The binder covers a mostly helical surface, a mix of hydrophobic and charged side chains, in the C-terminal half of its target, a pentatricopeptide repeat-containing protein from Pentapetalae. The structures and binding effects described here may be plausible, but all are computed rather than measured.

Target sequence: MLQRGLNPDAFTFSILISRFSNLGQIEVAKKLFDKMVASGLTPSIHVYDSLLKGFSLKGEPDEIIHMLHQMAAKGIVLDSKITSTILRCICDMSEDLDLAELLPKFAEQQSKEICVPCDALLIKIQKSLHKRQTCSA

Starting design, a three-helix minibinder of 76 residues and the first running best: SEEIAEELEEIMDTYNFPEALIQLLQMLPYLYKIKKKNKGFSDEDYKKIKRIIRKALRKLLRMVEEEEEEEEEEEQ

The predicted pose of the binder on its target:
């Protein structure tokens, strides 16, 4: 029979985490995730997406925030799929939470074209702040 | 604040949804950094801008969900 070596690879962890998260057994999926990280394996973006969906279904906002911070600390660049998942999580959260304070800054997408209206909005916000400072001086 | 709301509506009309969504999501922690750095940025202004961005994020989510439903129907 095969050796009893119990060191699943990253692919095996990803399948198990996704399955348990989809079954609503998020506590099992989180334990597998913790074991995956403790084994020195790097979770894929799919693993994070699965966990976020599972935590959202269970209504666990603290776990969602913690997961987002881990993603940012590991330098994960957001794609459209996980961004949609994060948005669903955020929109389901209580409005009492100060999301601007709680959310991490994610890695920049350097090869991505910059959204001109988003930059214009940031510039307008900054100009509004400068106008108020200038008037008070 | 109405000027900010109008600019957010233009973003949603001009760019494809994945691009606009990513940019707006990443603006929230940047807004907080601006608030901490700039003492002229009142708590009232901060609260108003957060509320406007949150409304824009919900509108984008509805558009993404509608687009996903259409794709599923076409694949059937």
């Amino acid at each position: 029979m095969l050796q009893r070596g119990l060191n699943p690879d990253a692919f095996t962890f990803s399948i198990l985490i996704s399955r348990f998260s989809n079954l609503g057994q998020i506590e099992v999926a989180k334990k597998l995730f913790d074991k995956m990280v403790a084994s020195g394996l790097t979770p894929s973006i799919h693993v994070y997406d699965s966990l976020l969906k599972g935590f959202s279904l269970k209504g666990e906002p603290d776990e969602i925030i913690h997961m987002l911070h881990q993603m940012a600390a590991k330098g994960i660049v957001l794609d459209s799929k996980i961004t949609s998942t994060i948005l669903r999580c955020i929109c389901d959260m209580s409005e009492d939470l100060d999301l601007a304070e709680l959310l991490p800054k994610f890695a920049e997408q350097q090869s991505k074209e910059i959204c001109v209206p988003c930059d214009a909005l940031l510039i307008k916000i900054q100009k509004s702040l400068h106008k108020r400072q200038t008037c008070s001086a | 604040s109405e000027e900010i709301a109008e600019e957010l509506e233009e973003i949603m009309d001009t760019y494809n949804f994945p691009e606009a969504l990513i940019q707006l999501l990443q603006m929230l922690p940047y807004l907080y950094k601006i608030k901490k750095k700039n003492k002229g940025f009142s708590d009232e202004d901060y609260k108003k801008i957060k509320r406007i961005i949150r409304k824009a994020l919900r509108k984008l989510l509805r558009m993404v969900e509608e687009e996903e439903e259409e794709e599923e129907e076409e694949e059937q």

## Mutant 1

Problem: Is Y15I+E19K+D45M predicted to weaken binding?

Solution: Yes, it is. The binder's loop residue Tyr15 rests against target Cys115 and Val116 and hydrogen-bonds to the latter's backbone, while binder Glu19 and Asp45 make little or no contact. The mutant cannot be placed reliably on the target, so blaming the lost tyrosine is only an inference.

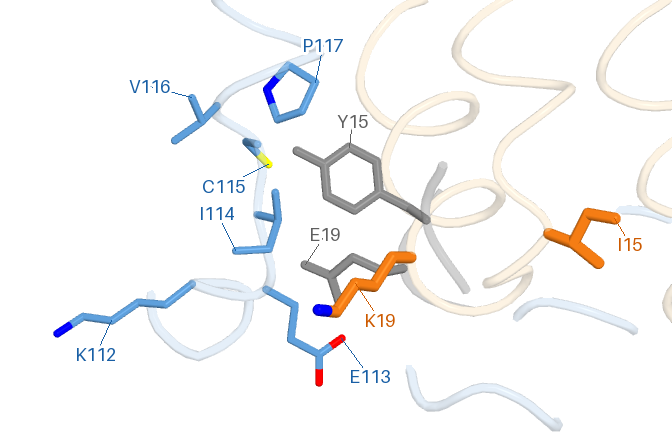
E19K and Y15I near target Ile114, Cys115 and Val116, with old side chains gray, new ones orange and target residues blue. The close-ups each come from a single predicted structure, whose polar contacts are dashed; only those that persist from model to model count as bonds in the text.

## Mutant 2

Problem: If T14W+R54W were the only difference from the running best, would predicted binding remain the same?

Solution: No, it would decrease. Binder Arg54, in helix 3, lies against target Glu95, whereas binder Thr14 has no lasting contact. The mutant's position is uncertain, but a bulky, neutral tryptophan may suit that acidic neighbour less well than arginine does.

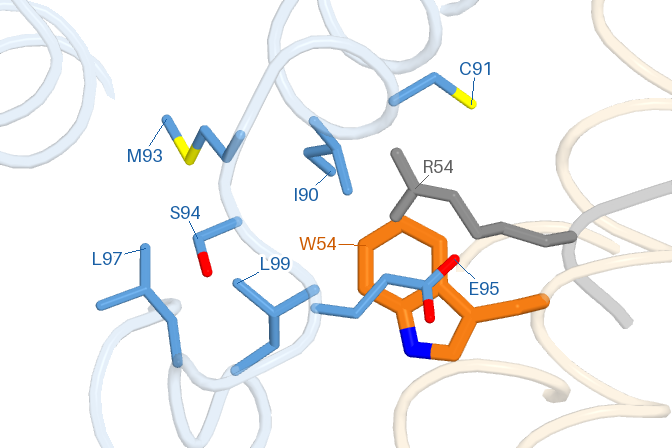
R54W beside target Met93, Ser94 and Glu95.

## Mutant 3

Problem: What does I11A+Y30I do to predicted affinity for the target?

Solution: It lowers it. Binder Ile11 and Tyr30 cover target Leu121 and Leu122, respectively. Both replacements shrink the side chain and may leave these leucines less buried, although no dependable model of the complex emerges to confirm this.

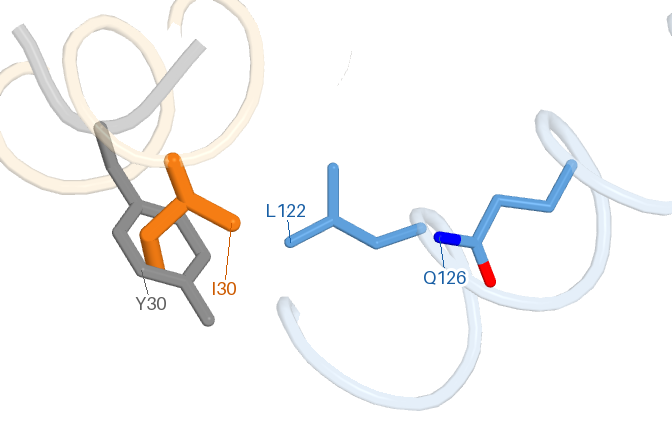
Y30I with target Leu122 and Gln126.

## Mutant 4

Problem: Does E7D+L28M weaken modelled binding?

Solution: Yes, it does. Binder Glu7, in helix 1, forms a salt bridge with target Lys124, and binder Leu28, in helix 2, meets target Ala100 and Leu103. Aspartate has less reach and methionine more flexibility than the residues they replace. Either could matter, but the new contacts are unresolved.

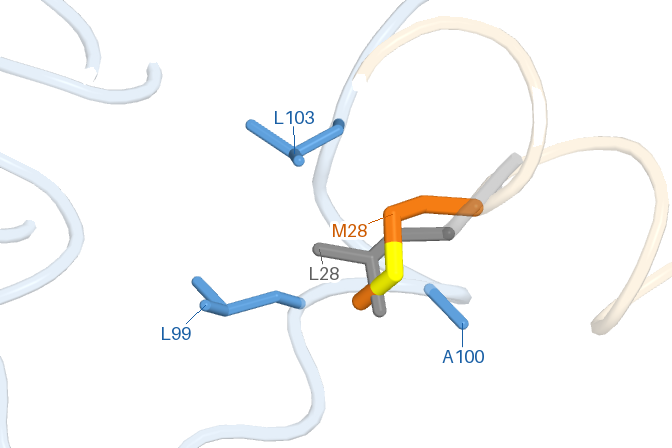
L28M near target Leu99, Ala100 and Leu103.

## Mutant 5

Problem: With P18T+Q26F+L57R as the only change, would computed binding stay the same?

Solution: No, it would fall. Binder Pro18 touches target Ser80, binder Gln26 grazes target Phe106 and Ala107, and binder Leu57 leans on target Leu87. Putting a charged arginine against that leucine is a plausible cost, though the mutant has no trustworthy placement and the replacements cannot be judged separately.

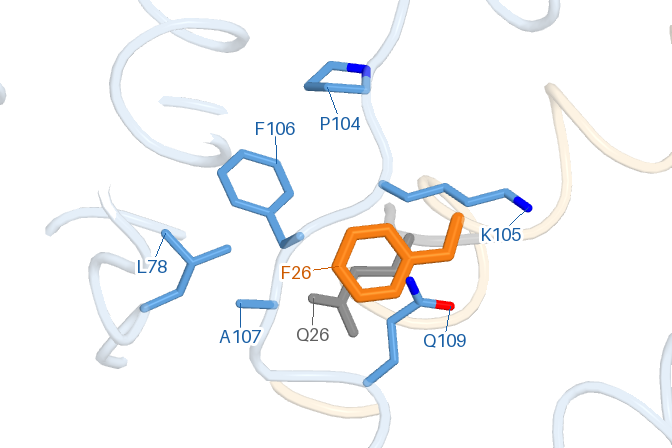
Q26F near target Lys105, Phe106 and Ala107.

## Mutant 6

Problem: What is L8F+L28I expected to do to affinity?

Solution: Lower it, so the starting design remains the running best. Binder Leu8 only brushes target Leu121, while binder Leu28 fits against target Ala100 and Leu103. How the mutant sits is unclear. Together with mutant 4, it hints that leucine's shape suits position 28, but neither tests that position alone.

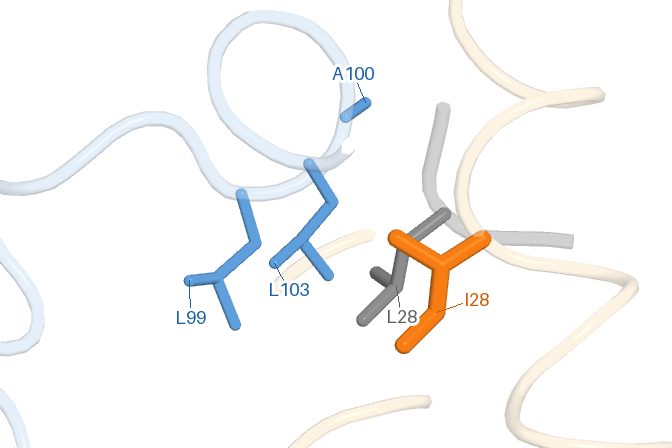
L28I beside target Leu99, Ala100 and Leu103.

## Mutant 7

Problem: Does L21F+Y30F+I34L weaken predicted binding?

Solution: No, it strengthens it, and all three helix 2 replacements enter the running best. Binder Leu21 touches target Thr83 and Leu87; phenylalanine keeps these and also reaches target Ile86 and Ile90. Binder Phe30 stays on target Leu122, and binder Leu34 just grazes target Gln126. Elsewhere, binder Phe17 gains target Thr83 and Ser84, while binder Tyr15 loses its packing against target Val116. Fuller coverage of a hydrophobic patch by the ring at 21 is an appealing explanation, but that replacement is not isolated.

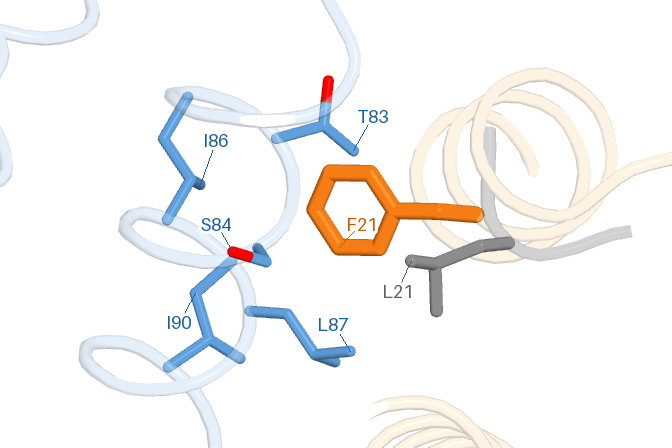
L21F among target Thr83, Ile86, Leu87 and Ile90.

## Mutant 8

Problem: If L25E+F30Y were the only difference from the running best, would modelled binding remain the same?

Solution: No, it would increase greatly, and both replacements are carried forward. The binder's restored Tyr30 keeps target Leu122, adds target Cys118 and Asp119, and hydrogen-bonds to that aspartate, which a phenylalanine side chain cannot do. Binder Glu25 touches target Phe106 just as leucine does. The hydrogen bond may help, but Tyr30 lacks it in the starting design, so it seems to depend on the other replacements. The share owed to Glu25 is unknown.

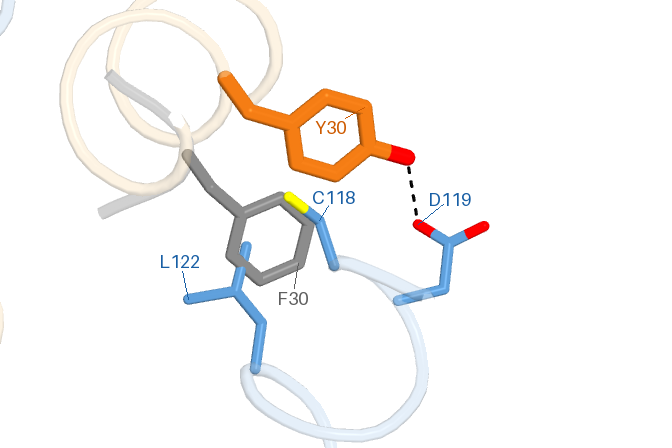
F30Y with target Cys118, Asp119 and Leu122.

## Mutant 9

Problem: What does M27V+P29R+Y30F do to computed affinity?

Solution: It lowers it sharply. Binder Met27 spans target Leu121 and Leu122, but the shorter valine reaches only Leu121. Binder Phe30 gives up target Cys118 and Asp119, hydrogen bond included. Binder Arg29 takes over proline's contact with target Lys105, bringing positive charges together. Each could contribute, and a new hydrogen bond from binder Gln26 to target Glu108 apparently fails to compensate.

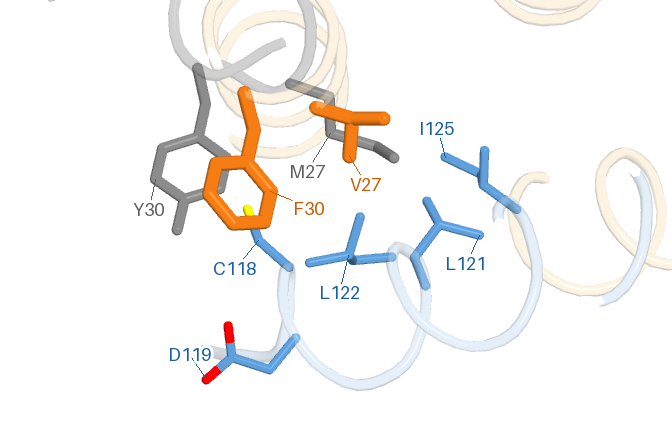
M27V and Y30F near target Cys118, Asp119, Leu121 and Leu122.

## Mutant 10

Problem: Is I4L+K50R+E68L expected to weaken binding?

Solution: Yes, it is. Binder Leu4 keeps target Ile125 but trades target Lys124 for Leu121. Binder Arg50 preserves the salt bridge to target Asp98, yet loses lysine's packing against it and target Ala100. Binder Leu68 touches target Ser80 in place of glutamate's salt bridge to target Arg88. The missing charge pair and looser packing are both possible causes.

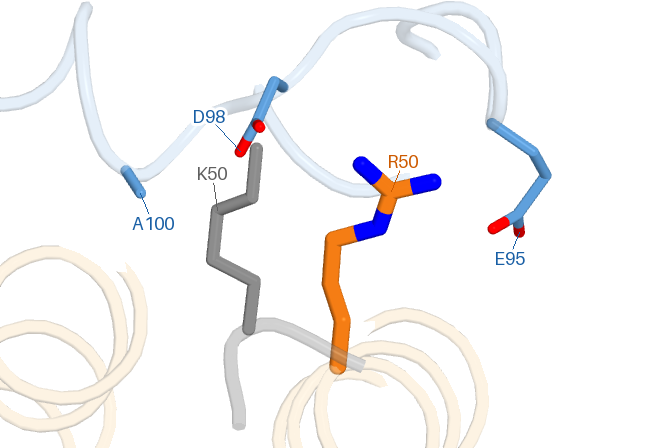
K50R beside target Glu95, Asp98 and Ala100.

## Mutant 11

Problem: If the running best differed only by Q26K+N38D+E68L, would predicted binding hold steady?

Solution: No, it would drop steeply. Binder position 26 leaves target Cys118 for a salt bridge with target Glu108, and binder Asp38, in a loop, makes only glancing contact. Binder Leu68 again forfeits the bridge to target Arg88, and, as in mutant 10, binder Tyr15 and Phe17 lose packing. A new salt bridge need not outweigh what is lost around it.

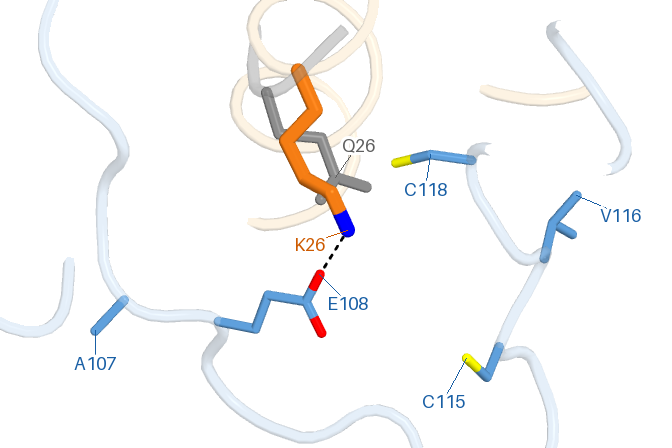
Q26K near target Glu108, Cys115 and Cys118.

## Mutant 12

Problem: How does L34M+R58V+L60W affect modelled affinity?

Solution: It lowers it greatly. Binder Arg58 lies against target Cys91 and pairs with target Glu95, binder Leu60 meets target Leu87, and binder Leu34 is peripheral. Valine cannot form the salt bridge, and tryptophan may crowd the hydrophobic patch. These causes are inferred, since the mutant finds no convincing position.

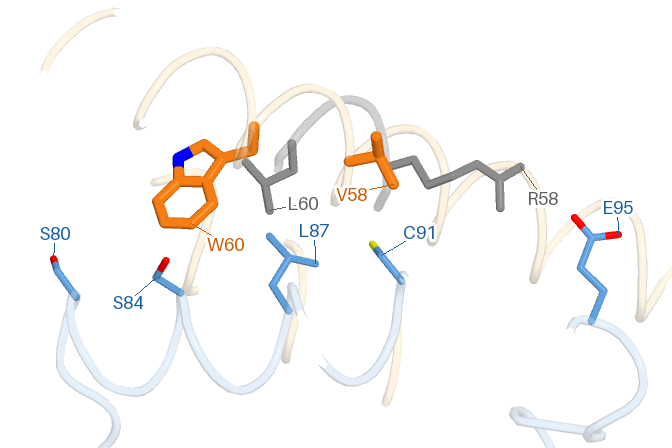
R58V and L60W laid onto the earlier design's pose, near target Leu87, Cys91 and Glu95.

## Mutant 13

Problem: Does E19A+E25K+Y32F weaken computed binding?

Solution: Yes, by a wide margin. Binder Glu25 rests on target Phe106, binder Tyr32 meets target Ala100 and Glu101, and binder Glu19 skims target Ile114. A lysine at 25 might be repelled by nearby target Lys105, but with the mutant's contacts undetermined, the lost hydroxyl at 32 or charge at 19 could also matter.

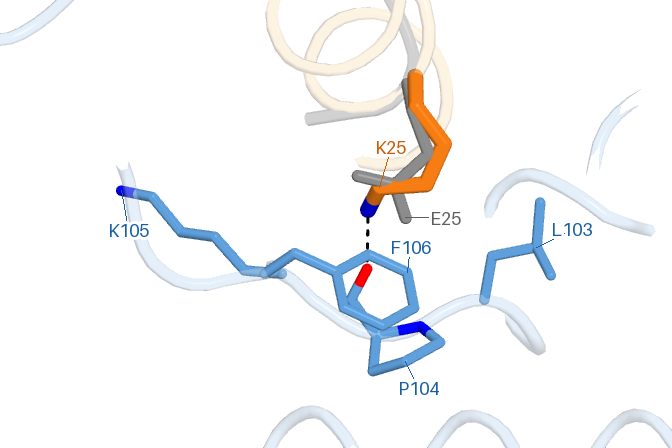
E25K near target Leu103, Lys105 and Phe106.

## Mutant 14

Problem: Would predicted binding be unchanged if P18S+E25H+R54L were the only difference?

Solution: No, it would decrease greatly. Binder Pro18 touches target Asp79, and binder Arg54 hydrogen-bonds to the backbone of target Met93 while lying along target Glu95 and Leu99. Leucine's side chain cannot supply that bond, serine lacks proline's rigidity, and histidine removes the negative charge beside target Phe106. Without a reliable complex, all remain candidates.

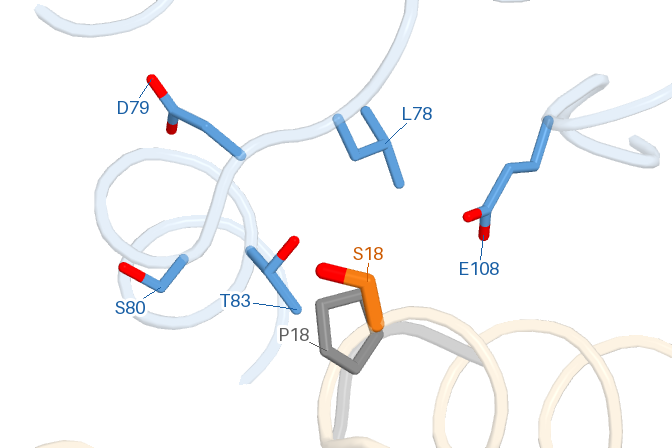
P18S beside target Leu78, Asp79 and Ser80.

## Mutant 15

Problem: What does Q26K+K50R do to expected affinity?

Solution: It lowers it substantially. Binder Gln26 sits against target Cys118, and binder Lys50 pairs with target Asp98 while touching target Ala100. The mutant's placement is too uncertain for contacts to explain so large a drop. Each replacement also appears in an earlier unfavorable mutant, though never alone.

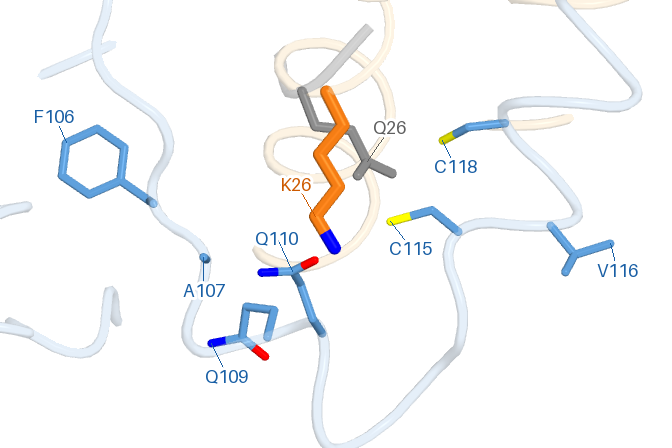
Q26K with target Phe106, Val116 and Cys118.

## Mutant 16

Problem: Is K48L+I52M+E68D predicted to weaken binding?

Solution: Yes, it is. In helix 3, binder Lys48 touches target Leu129, binder Ile52 grazes target Ile125, and binder Glu68 pairs with target Arg88. None of their replacements holds a steady contact, and the bridge from binder Arg58 to target Glu95 also disappears. Aspartate keeps the charge at 68 but may be too short to use it.

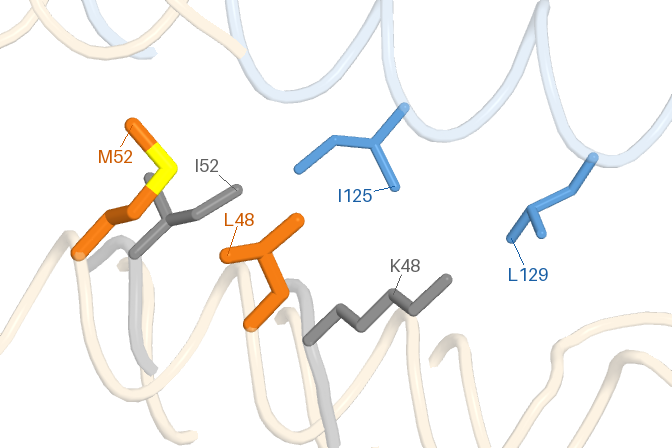
K48L and I52M near target Ile125 and Leu129.

## What the target wants

The overall best is mutant 8, which differs from the start by L21F+L25E+I34L and is predicted to bind far better, with a confidently modelled interface.

Final sequence: SEEIAEELEEIMDTYNFPEAFIQLEQMLPYLYKLKKKNKGFSDEDYKKIKRIIRKALRKLLRMVEEEEEEEEEEEQ

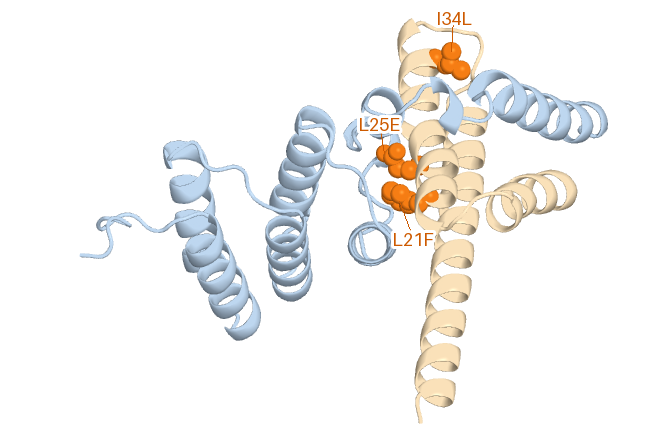
The whole final complex, with the target pale blue, the binder pale orange and side chains that differ from the start as orange spheres.

Because every mutant combines replacements, preferences at single positions are inferences. The predictions favor hydrophobic cover for the patch around target Leu87, supplied by binder Phe17, Phe21, Leu57, Leu60 and Leu61. Along the binder's helix 2, they favor a long, nonpolar Met27 over target Leu121 and Leu122, Leu28 against target Ala100, and a Tyr30 able to hydrogen-bond to target Asp119. Nearby, the binder appears best served by acidic Glu25 and neutral Gln26.

Around this packing, the favored design matches charges: binder Glu7 with target Lys124, binder Lys50 and Arg58 with target Asp98 and Glu95, respectively, and binder Glu65 and Glu68 with target Arg88. Binder Arg54 adds a hydrogen bond to the target's backbone.

The predictions disfavor combinations that put lysine at binder position 25 or 26, shorten Met27, remove the arginine at 54 or 58, or bring arginine or tryptophan against target Leu87. Even replacements that preserve charge, such as E7D, K50R and E68D, occur only in mutants with weaker predicted binding, which suggests that reach and shape matter alongside charge.